Target, Head protein: MSFGGKLNSAENTTIPGEGWPDLSTDEFRQLRRIPHTFDNEAMAAAITIAAFNIQEKLARLLVEGSAPSLSFAKITLYKRAVYGRAHSELLPEFATQDRRKEGENVALDEPQQAARFLAQSNRDVSQLMGFSANGIDTI

Starting nanobody, numbered sequentially along its chain: QLQLVESGGGLVQAGGSLRLSCTASGSDIMMGWFRQGPGKEREFVAYIYKKSGRTYYADSVKGRFTISRDNAKNTLYLQMNSLKSEDTAVYYCAALQETEKVIALVWGKGTRVTVSS

In silico complex, binder last:
Amino acid sequence: MSFGGKLNSAENTTIPGEGWPDLSTDEFRQLRRIPHTFDNEAMAAAITIAAFNIQEKLARLLVEGSAPSLSFAKITLYKRAVYGRAHSELLPEFATQDRRKEGENVALDEPQQAARFLAQSNRDVSQLMGFSANGIDTI
Amino acid sequence: QLQLVESGGGLVQAGGSLRLSCTASGSDIMMGWFRQGPGKEREFVAYIYKKSGRTYYADSVKGRFTISRDNAKNTLYLQMNSLKSEDTAVYYCAALQETEKVIALVWGKGTRVTVSS
Repeated sequence: MSFGGKLNSAENTTIPGEGWPDLSTDEFRQLRRIPHTFDNEAMAAAITIAAFNIQEKLARLLVEGSAPSLSFAKITLYKRAVYGRAHSELLPEFATQDRRKEGENVALDEPQQAARFLAQSNRDVSQLMGFSANGIDTI
Repeated sequence: QLQLVESGGGLVQAGGSLRLSCTASGSDIMMGWFRQGPGKEREFVAYIYKKSGRTYYADSVKGRFTISRDNAKNTLYLQMNSLKSEDTAVYYCAALQETEKVIALVWGKGTRVTVSS
């Protein structure tokens, strides 16, 4: 059935992981509960840069220059780390859109929200690094 | 196909300044600078969104580096002030290009910056 399908397909961008898990703007919107009206290109850019930064922090996990095989649980943790960091960086964009609807008060809470999202992302990275410290990813 | 050409690298004394440029031959949604120092992994430096002009910086360069772009000339700039020896690196221009709903970083060939004491 073609009715309704256009609403989602026009706004999905894939961010290839190149060995790390693939990401997408659709997945980001679903997991971070982002309204469909927010700029898809800004989300794609933030996710891409967040993924790059997280992968550089995880460089010690590389196996002969390639990303390690991750269990489902570790894939979920990786995605939470990346999407949380991207969400933190996008909060000013979301606050600007909210200001047009509600006024100025949302912008005042933005730095605290961004700090909380970034802190959780850093905890997720630390958990992934603990996986490497146990030597499980040596193959 | 998007192509990126950097310029402006060179030798400079610590405390000095340099301005890097990058010209893009095509469309992008974001441009930025990355760098790779001797024996180090490539690291993010700064990026700027095309539409909003919003900028982001790595903590190591905040307050010293300024990213900007001229959309009419499709040119990205990095003003680097108060340079330190740890800023020595090959600086790469990068852009995000979307093709058929898949996004990718496209890289320039790099320009070398050497900061001497």

All structures and binding outcomes here are computed predictions, and none has been measured.

## Design 1: R54->S

R54->S, in the binder's CDR2 loop, leaves predicted binding about level, so the starting nanobody remains the reference, the best design so far. Arginine rests against target E93, and serine hydrogen-bonds to the same glutamate. One contact may simply compensate for the other.

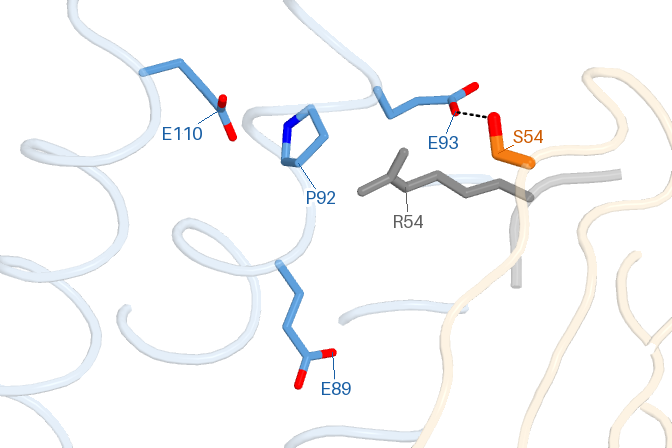
Binder R54->S near target E89, P92 and E93, with the old side chain gray, the new one orange and target residues blue. Dashes in these pictures mark polar contacts in a single prediction; only those that persist from model to model count as bonds in the text.

## Design 2: I103->L

I103->L, in CDR3, gives a predicted loss and is dropped. Isoleucine touches target T13, I15 and A44, while its backbone hydrogen-bonds to that of target T14. With leucine, the binder has no reliable modelled placement. The two side chains are equal in size, so shape may matter here.

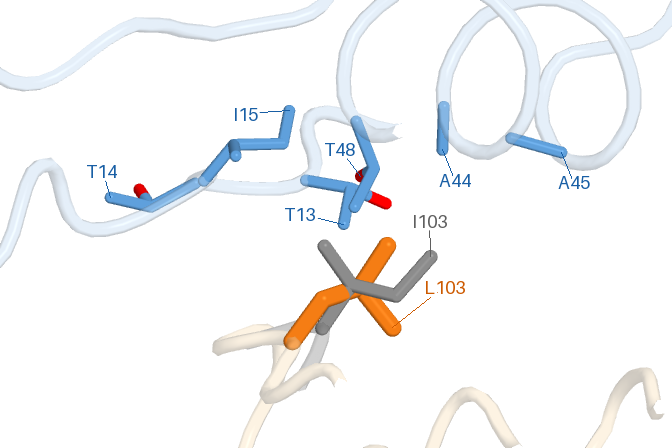
Binder I103->L among target T13, T14, I15 and A44.

## Design 3: R54->K

With R54->K, the nanobody is expected to be a weaker binder, and the reference stays. Arginine lies against target E93, but the lysine design cannot be placed with confidence. Since serine is tolerated, positive charge here seems neither necessary nor sufficient.

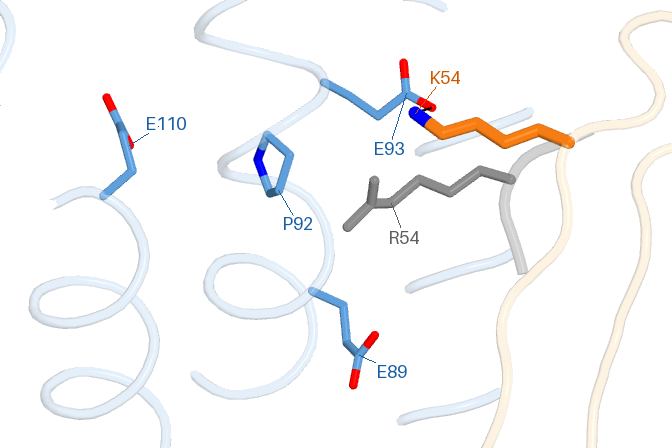
Binder R54->K beside target E89, P92 and E93.

## Design 4: L96->N

L96->N, early in CDR3, brings a large predicted loss and is discarded. Leucine covers A45 and T48 on a target helix, whereas the asparagine design has an uncertain pose. A polar amide probably makes a poor partner for the methyl groups of this patch.

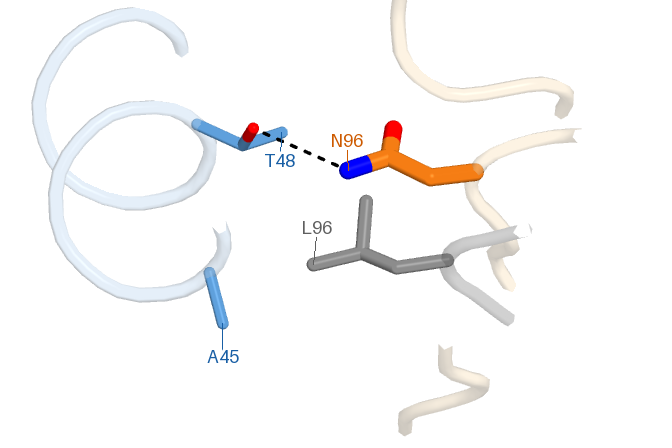
Binder L96->N facing target A45 and T48.

## Design 5: Y47->H

Y47->H, at the start of CDR2, produces a large predicted gain and becomes the reference. Tyrosine presses on target I49, which histidine only grazes, and the backbone of binder E43 gains a hydrogen bond to target E56. The smaller ring may let the binder settle more comfortably against the helix.

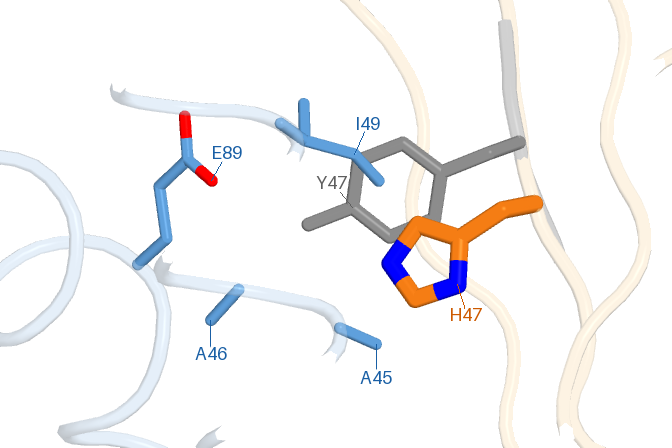
Binder Y47->H near target A45, A46, I49 and E89.

## Design 6: Y49->R + L105->H

Y49->R + L105->H is expected to make a much weaker binder, and neither replacement is kept. In the reference, binder Y49 covers target A42 and A45 and hydrogen-bonds to the A42 backbone, while binder L105 meets target T48. The new design has no dependable pose. Both replacements bring more polar groups to a largely nonpolar surface, but their effects cannot be separated.

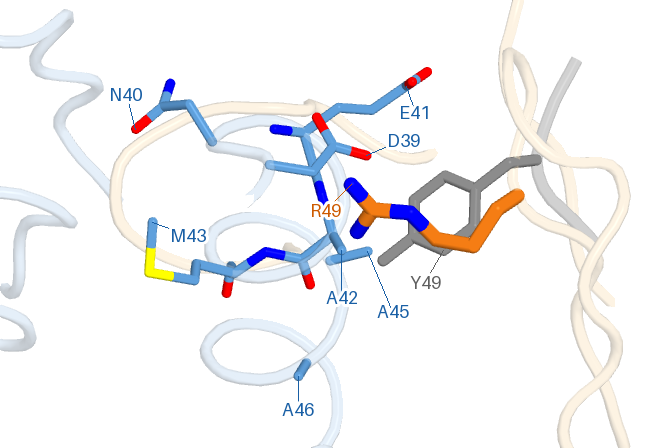
Binder Y49->R, laid onto the earlier design's pose, near target E41, A42 and A45.

## Design 7: E98->L

A predicted loss follows E98->L in CDR3, so glutamate stays. The replacement removes a negative charge near target E11, yet leucine only brushes target T13 and E41. Binder E43 also loses its hydrogen bond to target E56, and binder F44 its contact with target I49. These losses may outweigh any relief of repulsion.

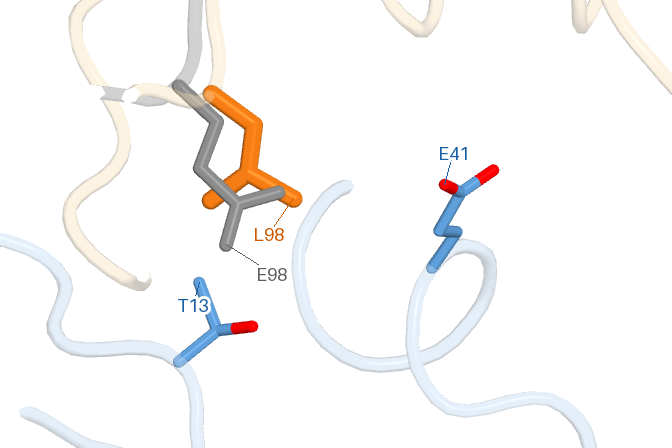
Binder E98->L beside target T13 and E41.

## Design 8: I29->Y + R54->Y

The pair I29->Y + R54->Y gives a large predicted loss and is set aside. In the reference, binder I29 in CDR1 touches target E41, and binder R54 forms a salt bridge with target E93. The two tyrosines leave the pose unresolved. Added bulk or the missing salt bridge could contribute, though neither replacement is tested alone.

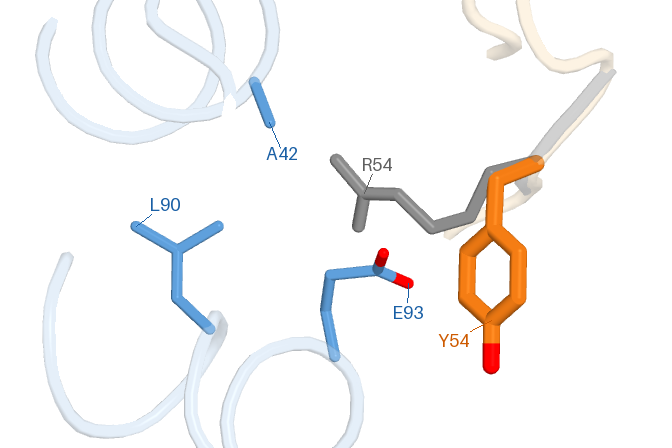
Binder R54->Y, laid onto the earlier design's pose, near target A42, L90 and E93.

## Design 9: Y56->L

Y56->L, at the far end of CDR2, is expected to yield a much weaker binder, and the reference holds. Tyrosine lies against target E89, which leucine scarcely reaches, and the hydrogen bond from binder E43 to target E56 disappears. The ring's length and flat face probably help seat this edge of the interface.

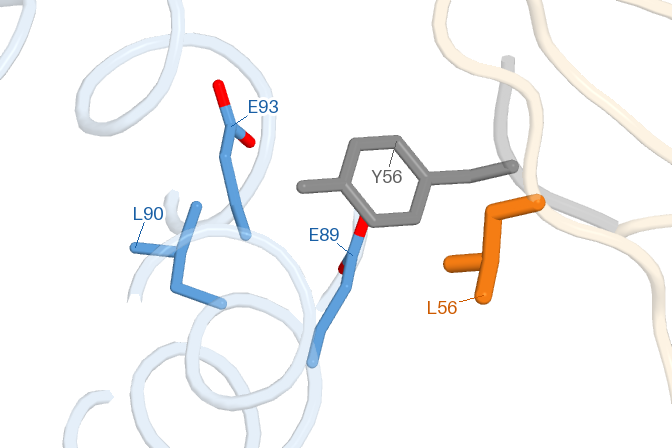
Binder Y56->L next to target E89, L90 and E93.

## Design 10: R54->K + L96->D

R54->K + L96->D results in a large predicted loss and is not carried forward. The reference pairs binder R54 with target E93 and binder L96 with target A45 and T48, whereas this design has no trustworthy placement. Lysine alone is unfavorable in design 3, and aspartate plausibly adds the cost of burying a charge where asparagine also fares poorly.

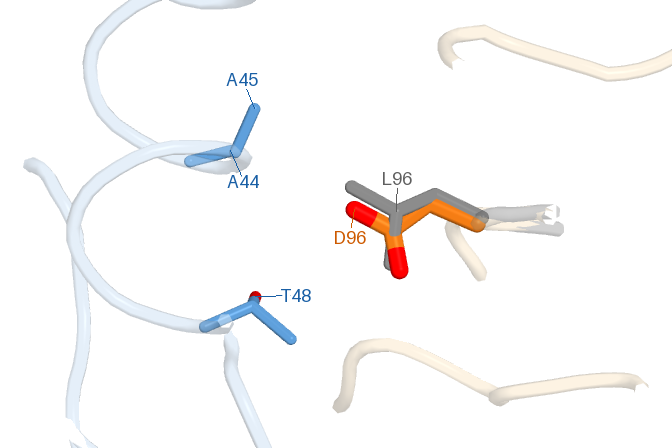
Binder L96->D, laid onto the earlier design's pose, facing target A44, A45 and T48.

## Design 11: Y49->F

Predicted binding is essentially unchanged by Y49->F, and the reference keeps tyrosine. Phenylalanine gives up the hydrogen bond to the target A42 backbone, but still covers target A42 and A45 and also reaches L90 and E93. Binder K101 picks up a contact with target E11. The ring appears to matter more than its hydroxyl.

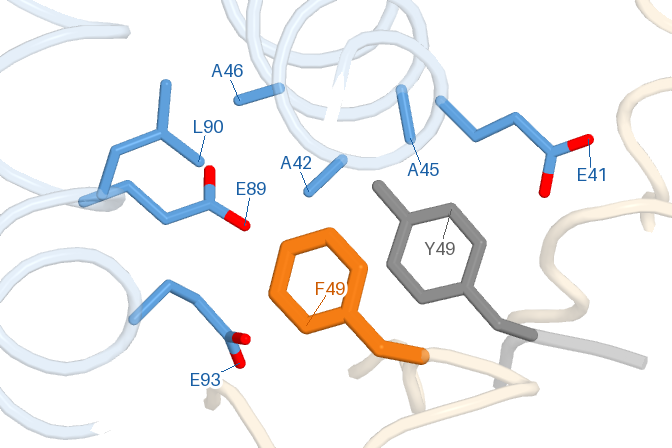
Binder Y49->F among target A42, A45, L90 and E93.

## Design 12: K101->Q + A104->R

K101->Q + A104->R, both in CDR3, gives a predicted gain and becomes the reference. Binder position 101 keeps its backbone hydrogen bond with target T14, and position 104 has no consistent target contact before or after. Binder F44 gains a contact with target F52, while binder E43 loses its bond to target E56. These contacts do not clearly explain the gain or assign it to either replacement.

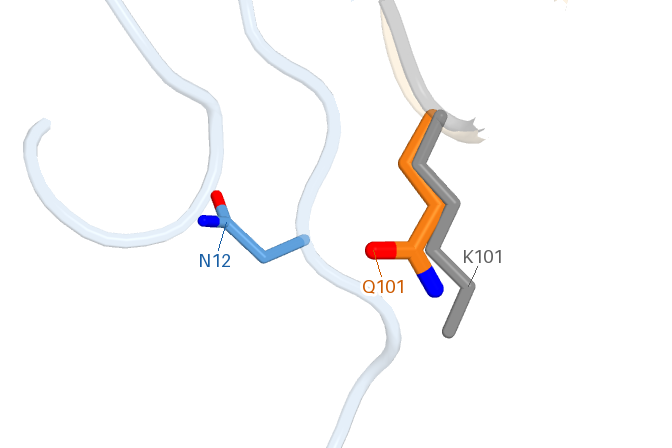
Binder K101->Q near target N12.

## Design 13: M30->F + H47->Y

With M30->F + H47->Y, the nanobody is expected to be a much weaker binder, so both are dropped. Binder M30 sits on target A45 and I49, and binder H47 now touches target I49 and hydrogen-bonds to target E89. No convincing pose emerges for the new pair. Undoing design 5 probably hurts, and two large rings may crowd target I49.

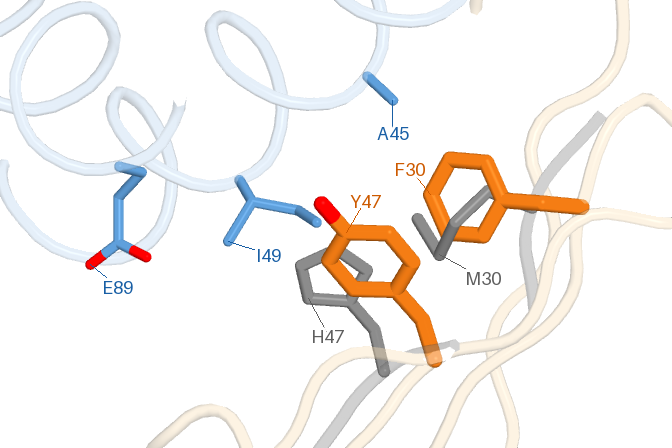
Binder M30->F + H47->Y around target A45, I49 and E89.

## Design 14: Y49->M + I103->W

Y49->M + I103->W leads to a large predicted loss, leaving the reference in place. Methionine touches target E41 and A45 but lacks tyrosine's contact with target A42 and its current hydrogen bond to target E89. Tryptophan keeps the backbone bond to target T14 while trading target I15 for E41.

Farther away, binder F44 leaves target F52 and N53, and binder K51 loses its salt bridge to target D39. New contacts from binder F34 to target I49 and binder Y56 to target E93 suggest that the whole binder shifts, through either replacement or both.

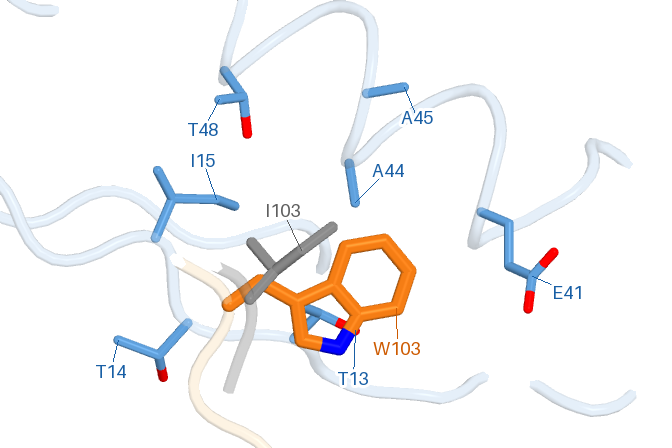
Binder I103->W among target T13, T14, I15, E41 and A44.

## Design 15: H47->K + Y56->K

For H47->K + Y56->K the outcome is a predicted loss, and the pair is rejected. Binder K56 replaces tyrosine's packing against target E89 with a salt bridge and a hydrogen bond to its backbone. Binder K47 only skims that glutamate, losing histidine's hydrogen bond and its contact with target I49.

Although binder L105 gains target F52, binder M30 loses target A45, and binder F44 loses target I49 and F52. The added charge pairing apparently cannot repay the lost nonpolar contact.

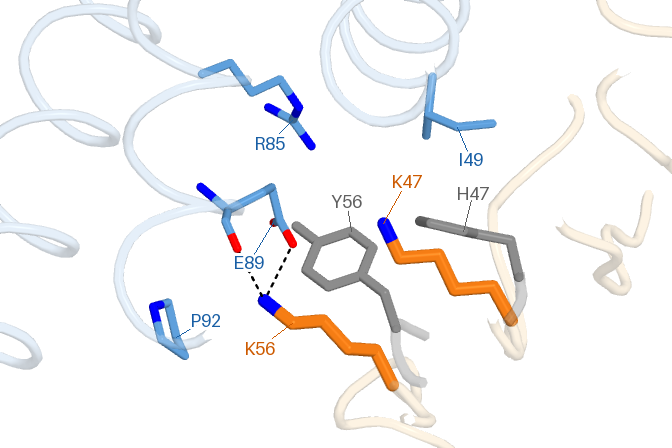
Binder H47->K + Y56->K near target I49, R85, E89 and P92.

## Design 16: I103->A

I103->A is expected to make a stronger binder and becomes the reference. Alanine gives up isoleucine's contacts with target T13, I15 and A44 but preserves the backbone bond to target T14. Binder Y49, K51 and L96 gain packing against target L90, D39 and A44, respectively. A small side chain may let the surrounding surface fit more closely, consistent with the losses in the leucine and tryptophan designs.

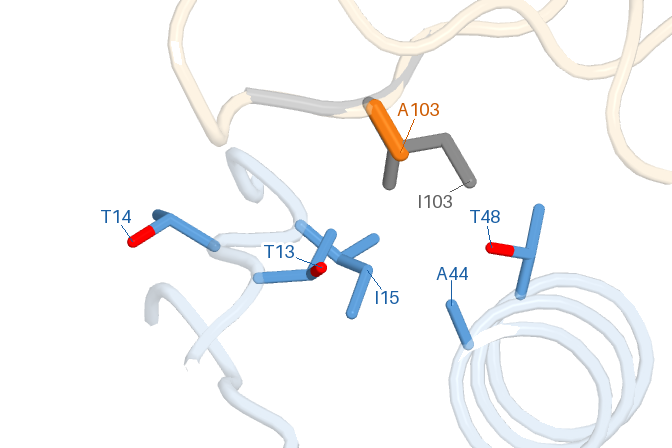
Binder I103->A beside target T13, T14, I15 and A44.

## Design 17: V102->Y

V102->Y makes no appreciable difference to predicted binding, so valine is retained. Both side chains rest on target P16, and tyrosine also touches target T14. This CDR3 position seems to have room for a ring without benefiting from it.

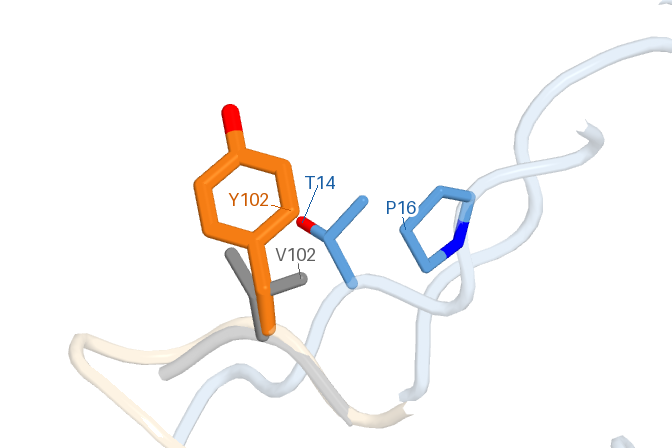
Binder V102->Y against target T14 and P16.

## The resulting nanobody

Design 16 is the best overall. It carries Y47->H + K101->Q + I103->A + A104->R, has a confidently modelled interface, and shows a large predicted gain over the start.

Its sequence: QLQLVESGGGLVQAGGSLRLSCTASGSDIMMGWFRQGPGKEREFVAHIYKKSGRTYYADSVKGRFTISRDNAKNTLYLQMNSLKSEDTAVYYCAALQETEQVARLVWGKGTRVTVSS

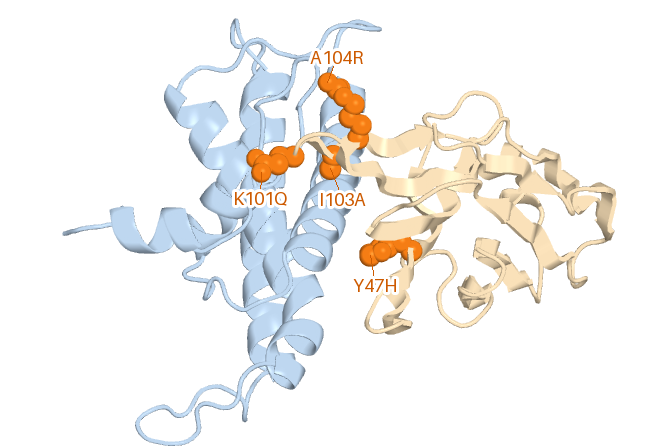
The whole final complex, with the target pale blue, the binder pale orange and side chains that differ from the start as orange spheres.

## What the target wants

The predictions favor nonpolar cover along the target helix bearing A45, T48, I49 and F52, supplied by binder M30, F34, F44, L96, L105 and W107. Beside it, they favor histidine at binder position 47, an aromatic ring at 49 and tyrosine at 56, all meeting target E89. The target loop around T14 is held by backbone hydrogen bonds from binder 101 and 103, with a small side chain preferred at 103.

In the final model, binder K51, R54 and R104 form salt bridges with target D39, E93 and E18, respectively, although serine is tolerated at binder 54. The predictions argue against polar residues at binder 96, bulk at 103, lysine at 54, leucine at 56 or 98, and new charge pairs that come at the expense of packing on the helix.